The binder, a nanobody, covered a patch of β-sheet and an adjoining helix on a carboxypeptidase regulatory-like domain-containing protein from Alcaligenaceae. This surface mixed aliphatic and aromatic side chains with charged ones.

Target sequence: MMKTIRFRRSLAAMLVFGAGLSVAYADMPPVQQQGNVQFVTGGVGLDESTSMKAAEKDYSLSMVFAKRRDGQNDYTADVPVTITDSKGATVLQTTTGGPYLLVKLPPGTYKITATYDGKAMTRQATVSKGSHDRLGFEW

Starting nanobody: QLQLVESGGGLVQAGGSMRLSCAASRNVDFMYVGWHRQAPGKQRELVAKILADLPTYADSVKGRFTISRDNTKNTVYLQMNSLKVEDTAVYYCAAREGLGSPPYWGQGTQVTVSS

All structures and binding outcomes came from computation, and none was measured. Residues are numbered sequentially along each chain, not by an antibody scheme. Mutations were always made in the best binder so far, the incumbent.

Trial 1 changed L to F at position 99 in CDR3, and predicted binding was essentially unchanged. The ring kept the leucine's contacts with target Y75 and P99, but packing on V44 and backbone hydrogen bonds to G43 and G45 were lost. A new hydrogen bond from binder Y32 to target N73 may have compensated. The starting design remained the incumbent.

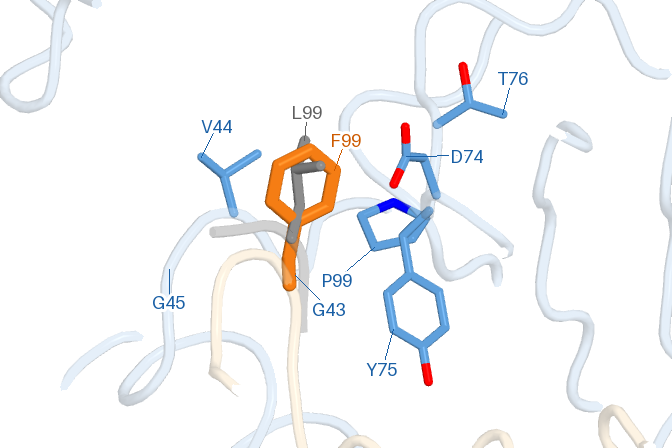
L to F at position 99 is shown with the old side chain gray, the new one orange, and target residues including V44, Y75 and P99 blue. Only one of the repeated predictions is pictured each time, with dashes for its possible hydrogen bonds; the text follows the consensus of the predictions, so the two can differ.

Trial 2 combined Y to H at position 32, D to I at position 53 and Y to F at position 104. Predicted affinity fell sharply. Binder Y32 had rested against target N73 and Y75, while binder D53 had formed a salt bridge with target R123, which isoleucine cannot make. The variant had no reliable pose, so the cause stayed uncertain.

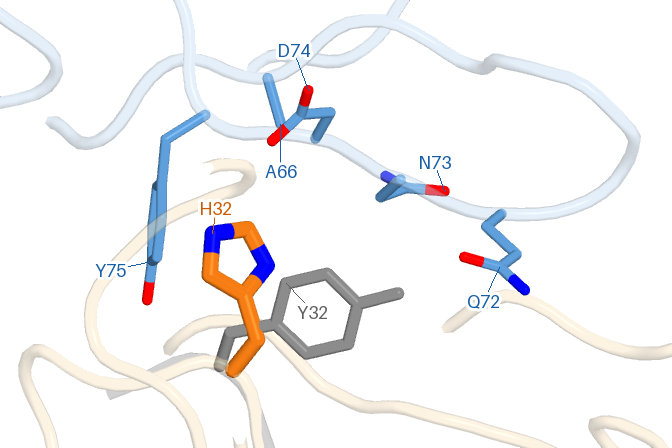
Y to H at position 32 is overlaid on the earlier pose, near target N73 and Y75.

Trial 3 changed E to I at position 97 in CDR3, which improved predicted binding and gave a new incumbent. The glutamate's salt bridge with target K53 disappeared, but isoleucine kept the contact with target L46, added one with S49 and made a backbone hydrogen bond to Y100. Nonpolar packing against the helix apparently made up for an ion pair in this background.

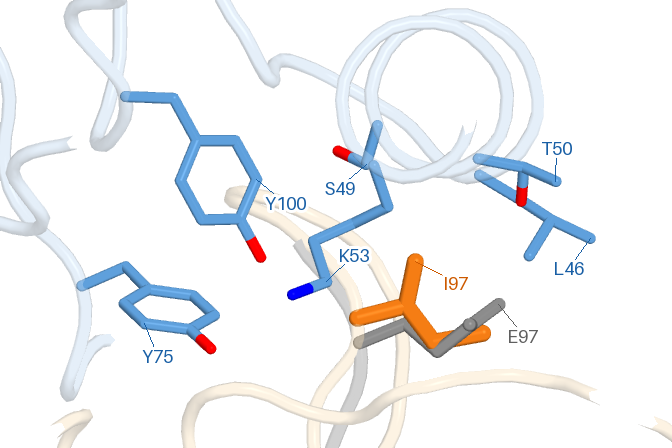
E to I at position 97 is shown with target L46, S49, K53 and Y100.

Trial 4 paired T to S at position 56 with L to F at position 99, and predicted binding was weaker. Either residue at position 56 only grazed the target. Phenylalanine packed against target V44, Y75 and P99, but the backbone hydrogen bonds to G43 and G45 were again lost, this time with no new bond to offset them.

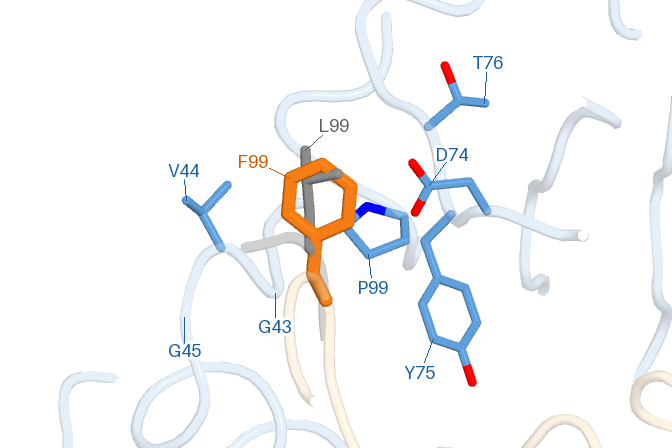
L to F at position 99 is shown with target G43, G45, Y75 and P99.

Trial 5 introduced D to Y at position 29, F to H at position 30 and R to K at position 96. By the model, the variant was far less likely to bind. Binder D29 had paired with target K53 and R134, whereas F30 made only glancing contacts and R96 lay against target Y75. Losing the acid was a plausible cause, but no dependable pose emerged to support it.

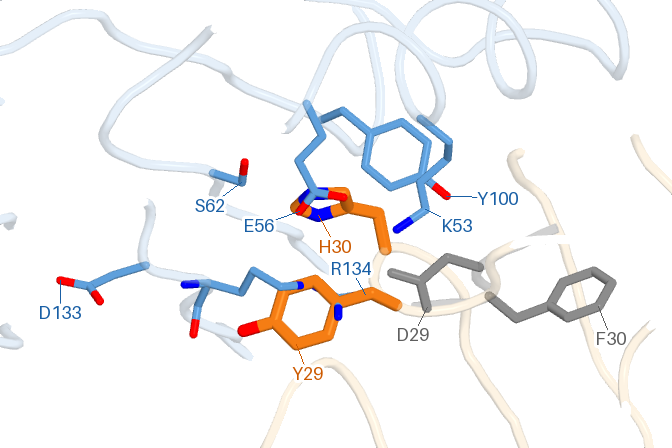
D to Y at position 29 and F to H at position 30 are overlaid on the earlier pose, near target K53, E56 and R134.

Trial 6 changed D to V at position 53 and L to Q at position 54, both in CDR2, and greatly reduced predicted binding. The aspartate had engaged target R123 and the backbone of G136, with the leucine also lying on G136. Valine removed the charge and glutamine made a nonpolar contact polar, although the new contacts could not be established.

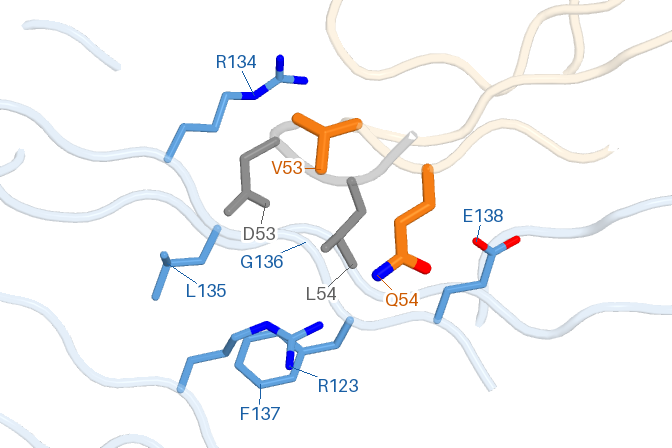
D to V at position 53 and L to Q at position 54 are shown with target R123, L135 and G136.

Trial 7 tested R to V at position 96 with I to E at position 97. Predicted binding was about the same, and the incumbent stayed. Valine preserved the packing and backbone hydrogen bond to target Y75, suggesting that neither needed arginine. Glutamate kept the contacts with target L46 and Y100 and hydrogen-bonded to T50, so isoleucine was not the only workable residue here.

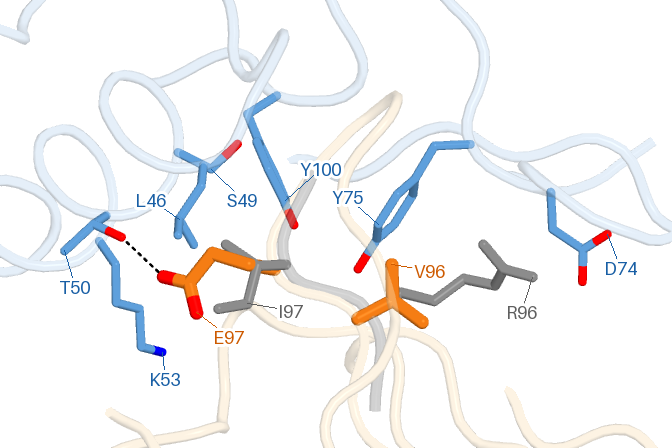
R to V at position 96 and I to E at position 97 are shown with target L46, T50, Y75 and Y100.

Trial 8 combined M to I at position 31, A to Y at position 52 and S to A at position 101. Predicted affinity rose, and all three were carried forward. Binder A52 had touched target R134 and L135; the tyrosine also reached S62 and V64 and hydrogen-bonded to E56. In a shifted pose, binder I31 packed on target K53, while A101 gave up the serine's hydrogen bond to the target L46 backbone. Wider coverage of the sheet was a likely benefit, though no mutation was isolated.

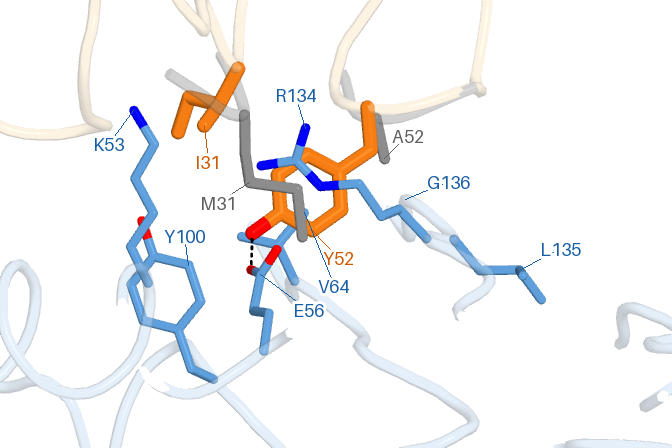
A to Y at position 52 and M to I at position 31 are shown with target K53, E56, V64 and R134.

Trial 9 changed I to M at position 31, Y to A at position 52 and I to E at position 97, and predicted binding was reduced. Methionine still touched target K53 and glutamate formed a salt bridge with it, but alanine could not reach target E56, S62 or V64. The pose shifted again. The result was consistent with a useful role for the tyrosine, without proving one.

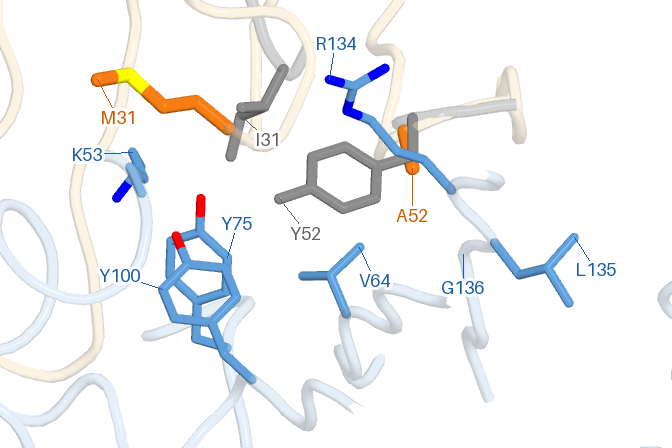
Y to A at position 52 and I to M at position 31 are shown with target K53, V64, R134 and L135.

Trial 10 paired T to Y at position 56 with L to F at position 99. Predicted binding was much weaker. The new tyrosine met target R68, while phenylalanine lacked the leucine's contact with target V64. The binder moved, breaking the links from its K49 to target E138 and from its Y52 to target E56. Added bulk at position 56 may have displaced CDR2.

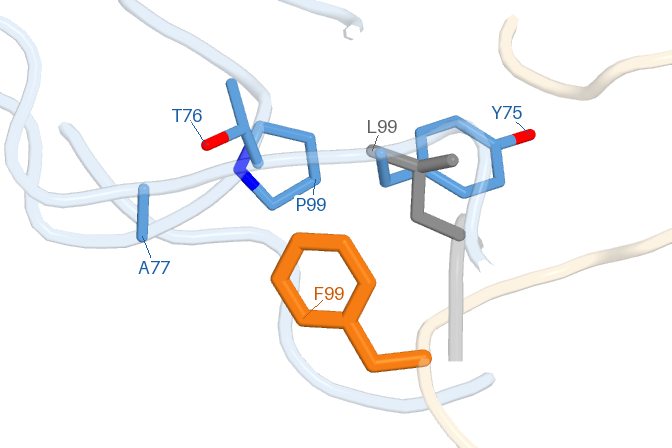
L to F at position 99 is shown near target Y75 and P99, with the old binder laid onto the new pose.

Trial 11 paired P to I at position 55 with L to F at position 99. Predicted binding was stronger, and the variant became the incumbent. Neither residue at position 55 made a lasting target contact. Phenylalanine now retained target V64, Y75 and P99, added Y100 and formed a backbone hydrogen bond to S49, while binder Y52 gained a hydrogen bond to target R134. In this setting the ring seemed to fill the nonpolar patch more fully.

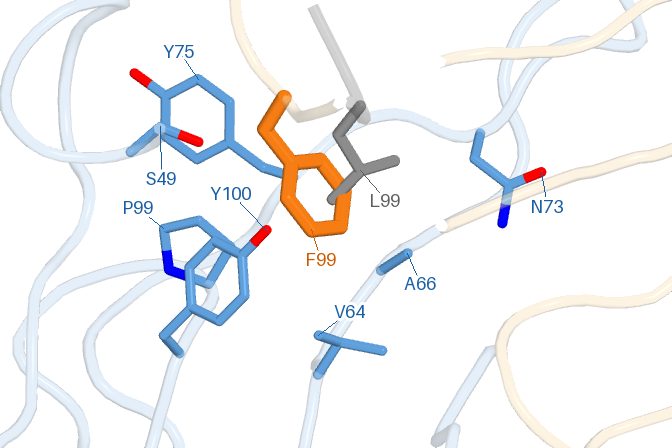
L to F at position 99 is shown with target S49, V64, Y75, P99 and Y100.

Trial 12 introduced K to Q at position 49, L to I at position 51 and R to F at position 96, and predicted affinity fell. Glutamine traded the lysine's salt bridge with target E138 for a hydrogen bond to N73, and isoleucine touched target Y75 in place of G136. Binder F96 gained contacts with target N73, D74 and Y75, but in the shifted pose binder I31 left target K53. The gains evidently did not cover the losses.

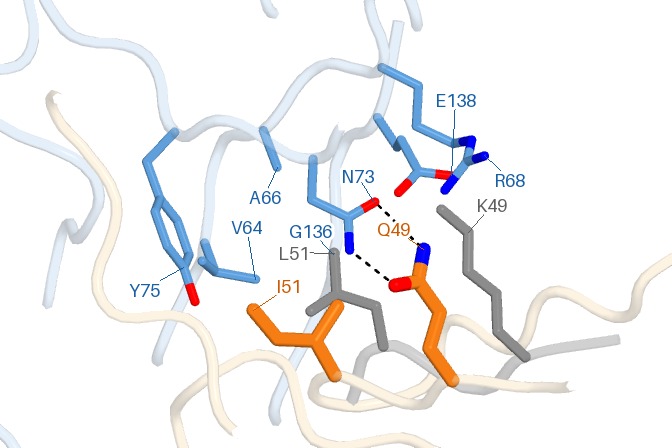
K to Q at position 49 and L to I at position 51 are shown with target V64, N73, Y75, G136 and E138.

Trial 13 changed L to T at position 51 and R to D at position 96, leaving the design far less likely to bind, by the model. The leucine had covered target V64 and G136, whereas the smaller, polar threonine merely brushed D74 in a different pose. Position 96 had no stable contact before or after, which pointed tentatively to the lost leucine packing.

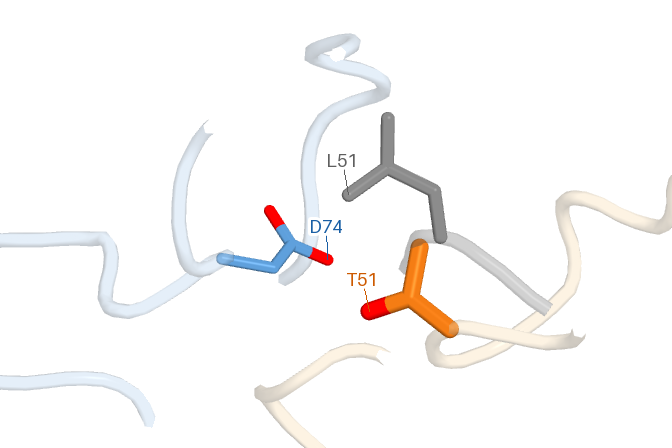
L to T at position 51 is shown near target D74, with the old binder laid onto the new pose.

Trial 14 combined D to L at position 53, L to V at position 54 and A to L at position 101. Predicted affinity dropped steeply, and the variant could not be placed with confidence. The mutations removed the acid facing target R123, shortened a side chain spanning target M121, G136, F137 and E138, and added bulk near target L46. Any of these could have contributed.

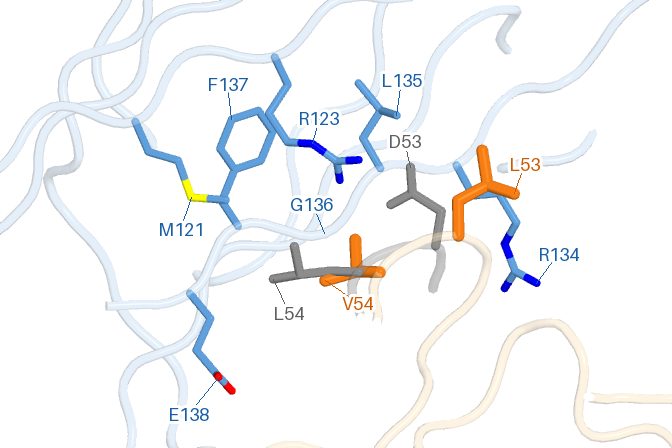
D to L at position 53 and L to V at position 54 are overlaid on the earlier pose, near target M121, R123 and G136.

Trial 15 changed F to L at position 99 alone, and predicted binding was reduced. Leucine still met target V64, Y75 and P99 but lost Y100 and the backbone hydrogen bond to S49. Binder Y52 also lost its hydrogen bond to target R134. This isolated a benefit of phenylalanine that had not appeared in the starting design.

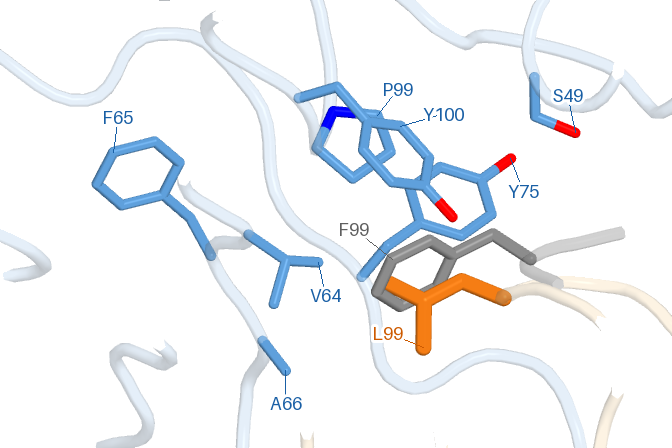
F to L at position 99 is shown with target S49, V64, Y75 and Y100.

Trial 16 changed L to I at position 51, giving weaker predicted binding. Isoleucine lay against target E138 instead of V64 and G136. Because the two side chains are alike in size and hydrophobicity, the difference probably reflected shape, with branching near the backbone fitting the sheet less well.

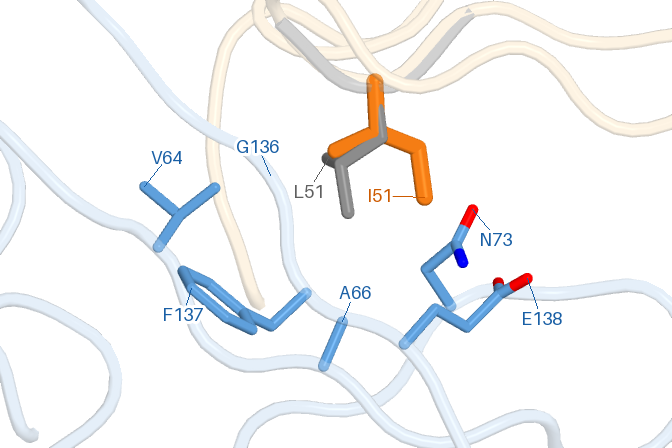
L to I at position 51 is shown with target V64, G136 and E138.

Trial 17 introduced F to Y at position 30 and F to Y at position 99. Predicted binding was greatly reduced. Position 30 remained peripheral, while binder Y99 kept target Y75 and P99 but lost V64 and Y100. A hydroxyl may have been poorly accommodated in that patch, although the two mutations were not separated.

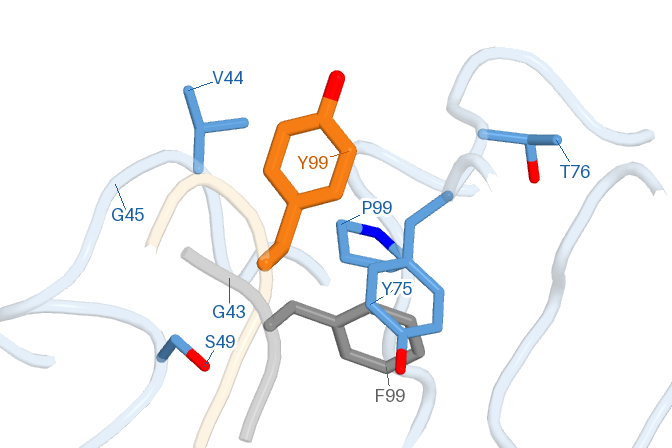
F to Y at position 99 is shown with target S49, Y75 and P99.

Trial 18 combined F to K at position 30, G to F at position 98 and F to L at position 99, and predicted affinity fell markedly. No trustworthy pose was available to explain the loss. Leucine at position 99 had already been unfavorable alone. In addition, lysine may have been repelled by target K53, and replacing the glycine, which had no steady contact, may have distorted CDR3.

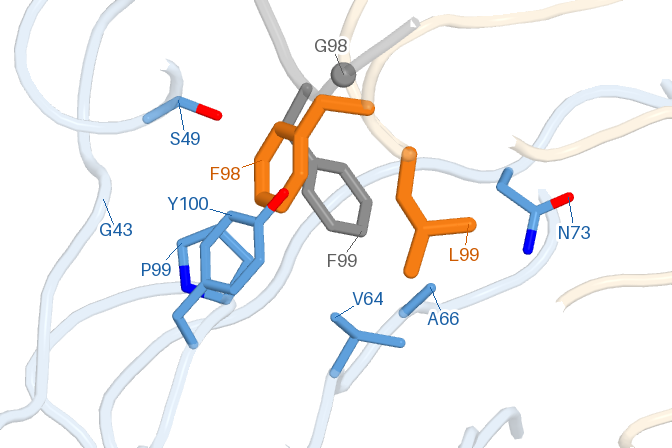
G to F at position 98 and F to L at position 99 are overlaid on the earlier pose, near target V64, P99 and Y100.

The best design overall came from trial 11: QLQLVESGGGLVQAGGSMRLSCAASRNVDFIYVGWHRQAPGKQRELVAKILYDLITYADSVKGRFTISRDNTKNTVYLQMNSLKVEDTAVYYCAARIGFGAPPYWGQGTQVTVSS

It carried the new residues I31, Y52, I55, I97, F99 and A101. Its predicted binding was much stronger than that of the starting nanobody, and its interface was modelled with moderate confidence.

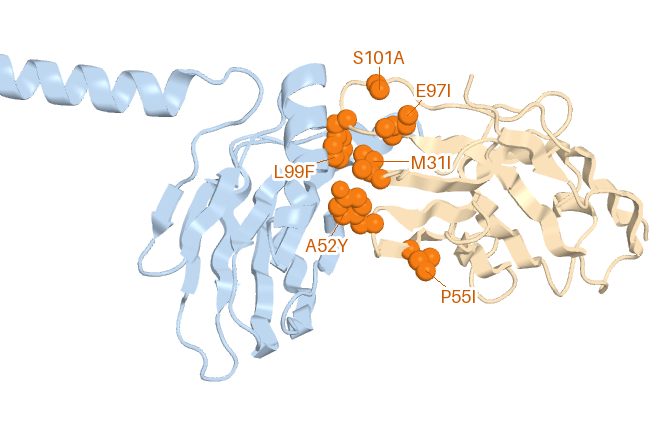
The whole final complex is shown with the target pale blue, the binder pale orange and the side chains that differ from the start as orange spheres.

The predictions favored an interface carried mainly by CDR2 and binder position 99. On the target's sheet, they favored leucine at position 51 over V64 and G136, tyrosine at 52 reaching E56 and R134, aspartate at 53 facing R123, and leucine at 54 across M121 and F137, although of these only position 51 was tested alone. At position 99 they favored phenylalanine, provided that it could reach target V64 and Y100 as well as Y75 and P99. Binder I31 and I97 supported this core at the target's helix, and binder D29 and K49 formed salt bridges with target R134 and E138, respectively. The predictions argued against β-branched residues at position 51 and, on the evidence of combined mutations, against nonpolar residues at 53, tyrosine at 56 or 99, and replacing binder D29 or F30.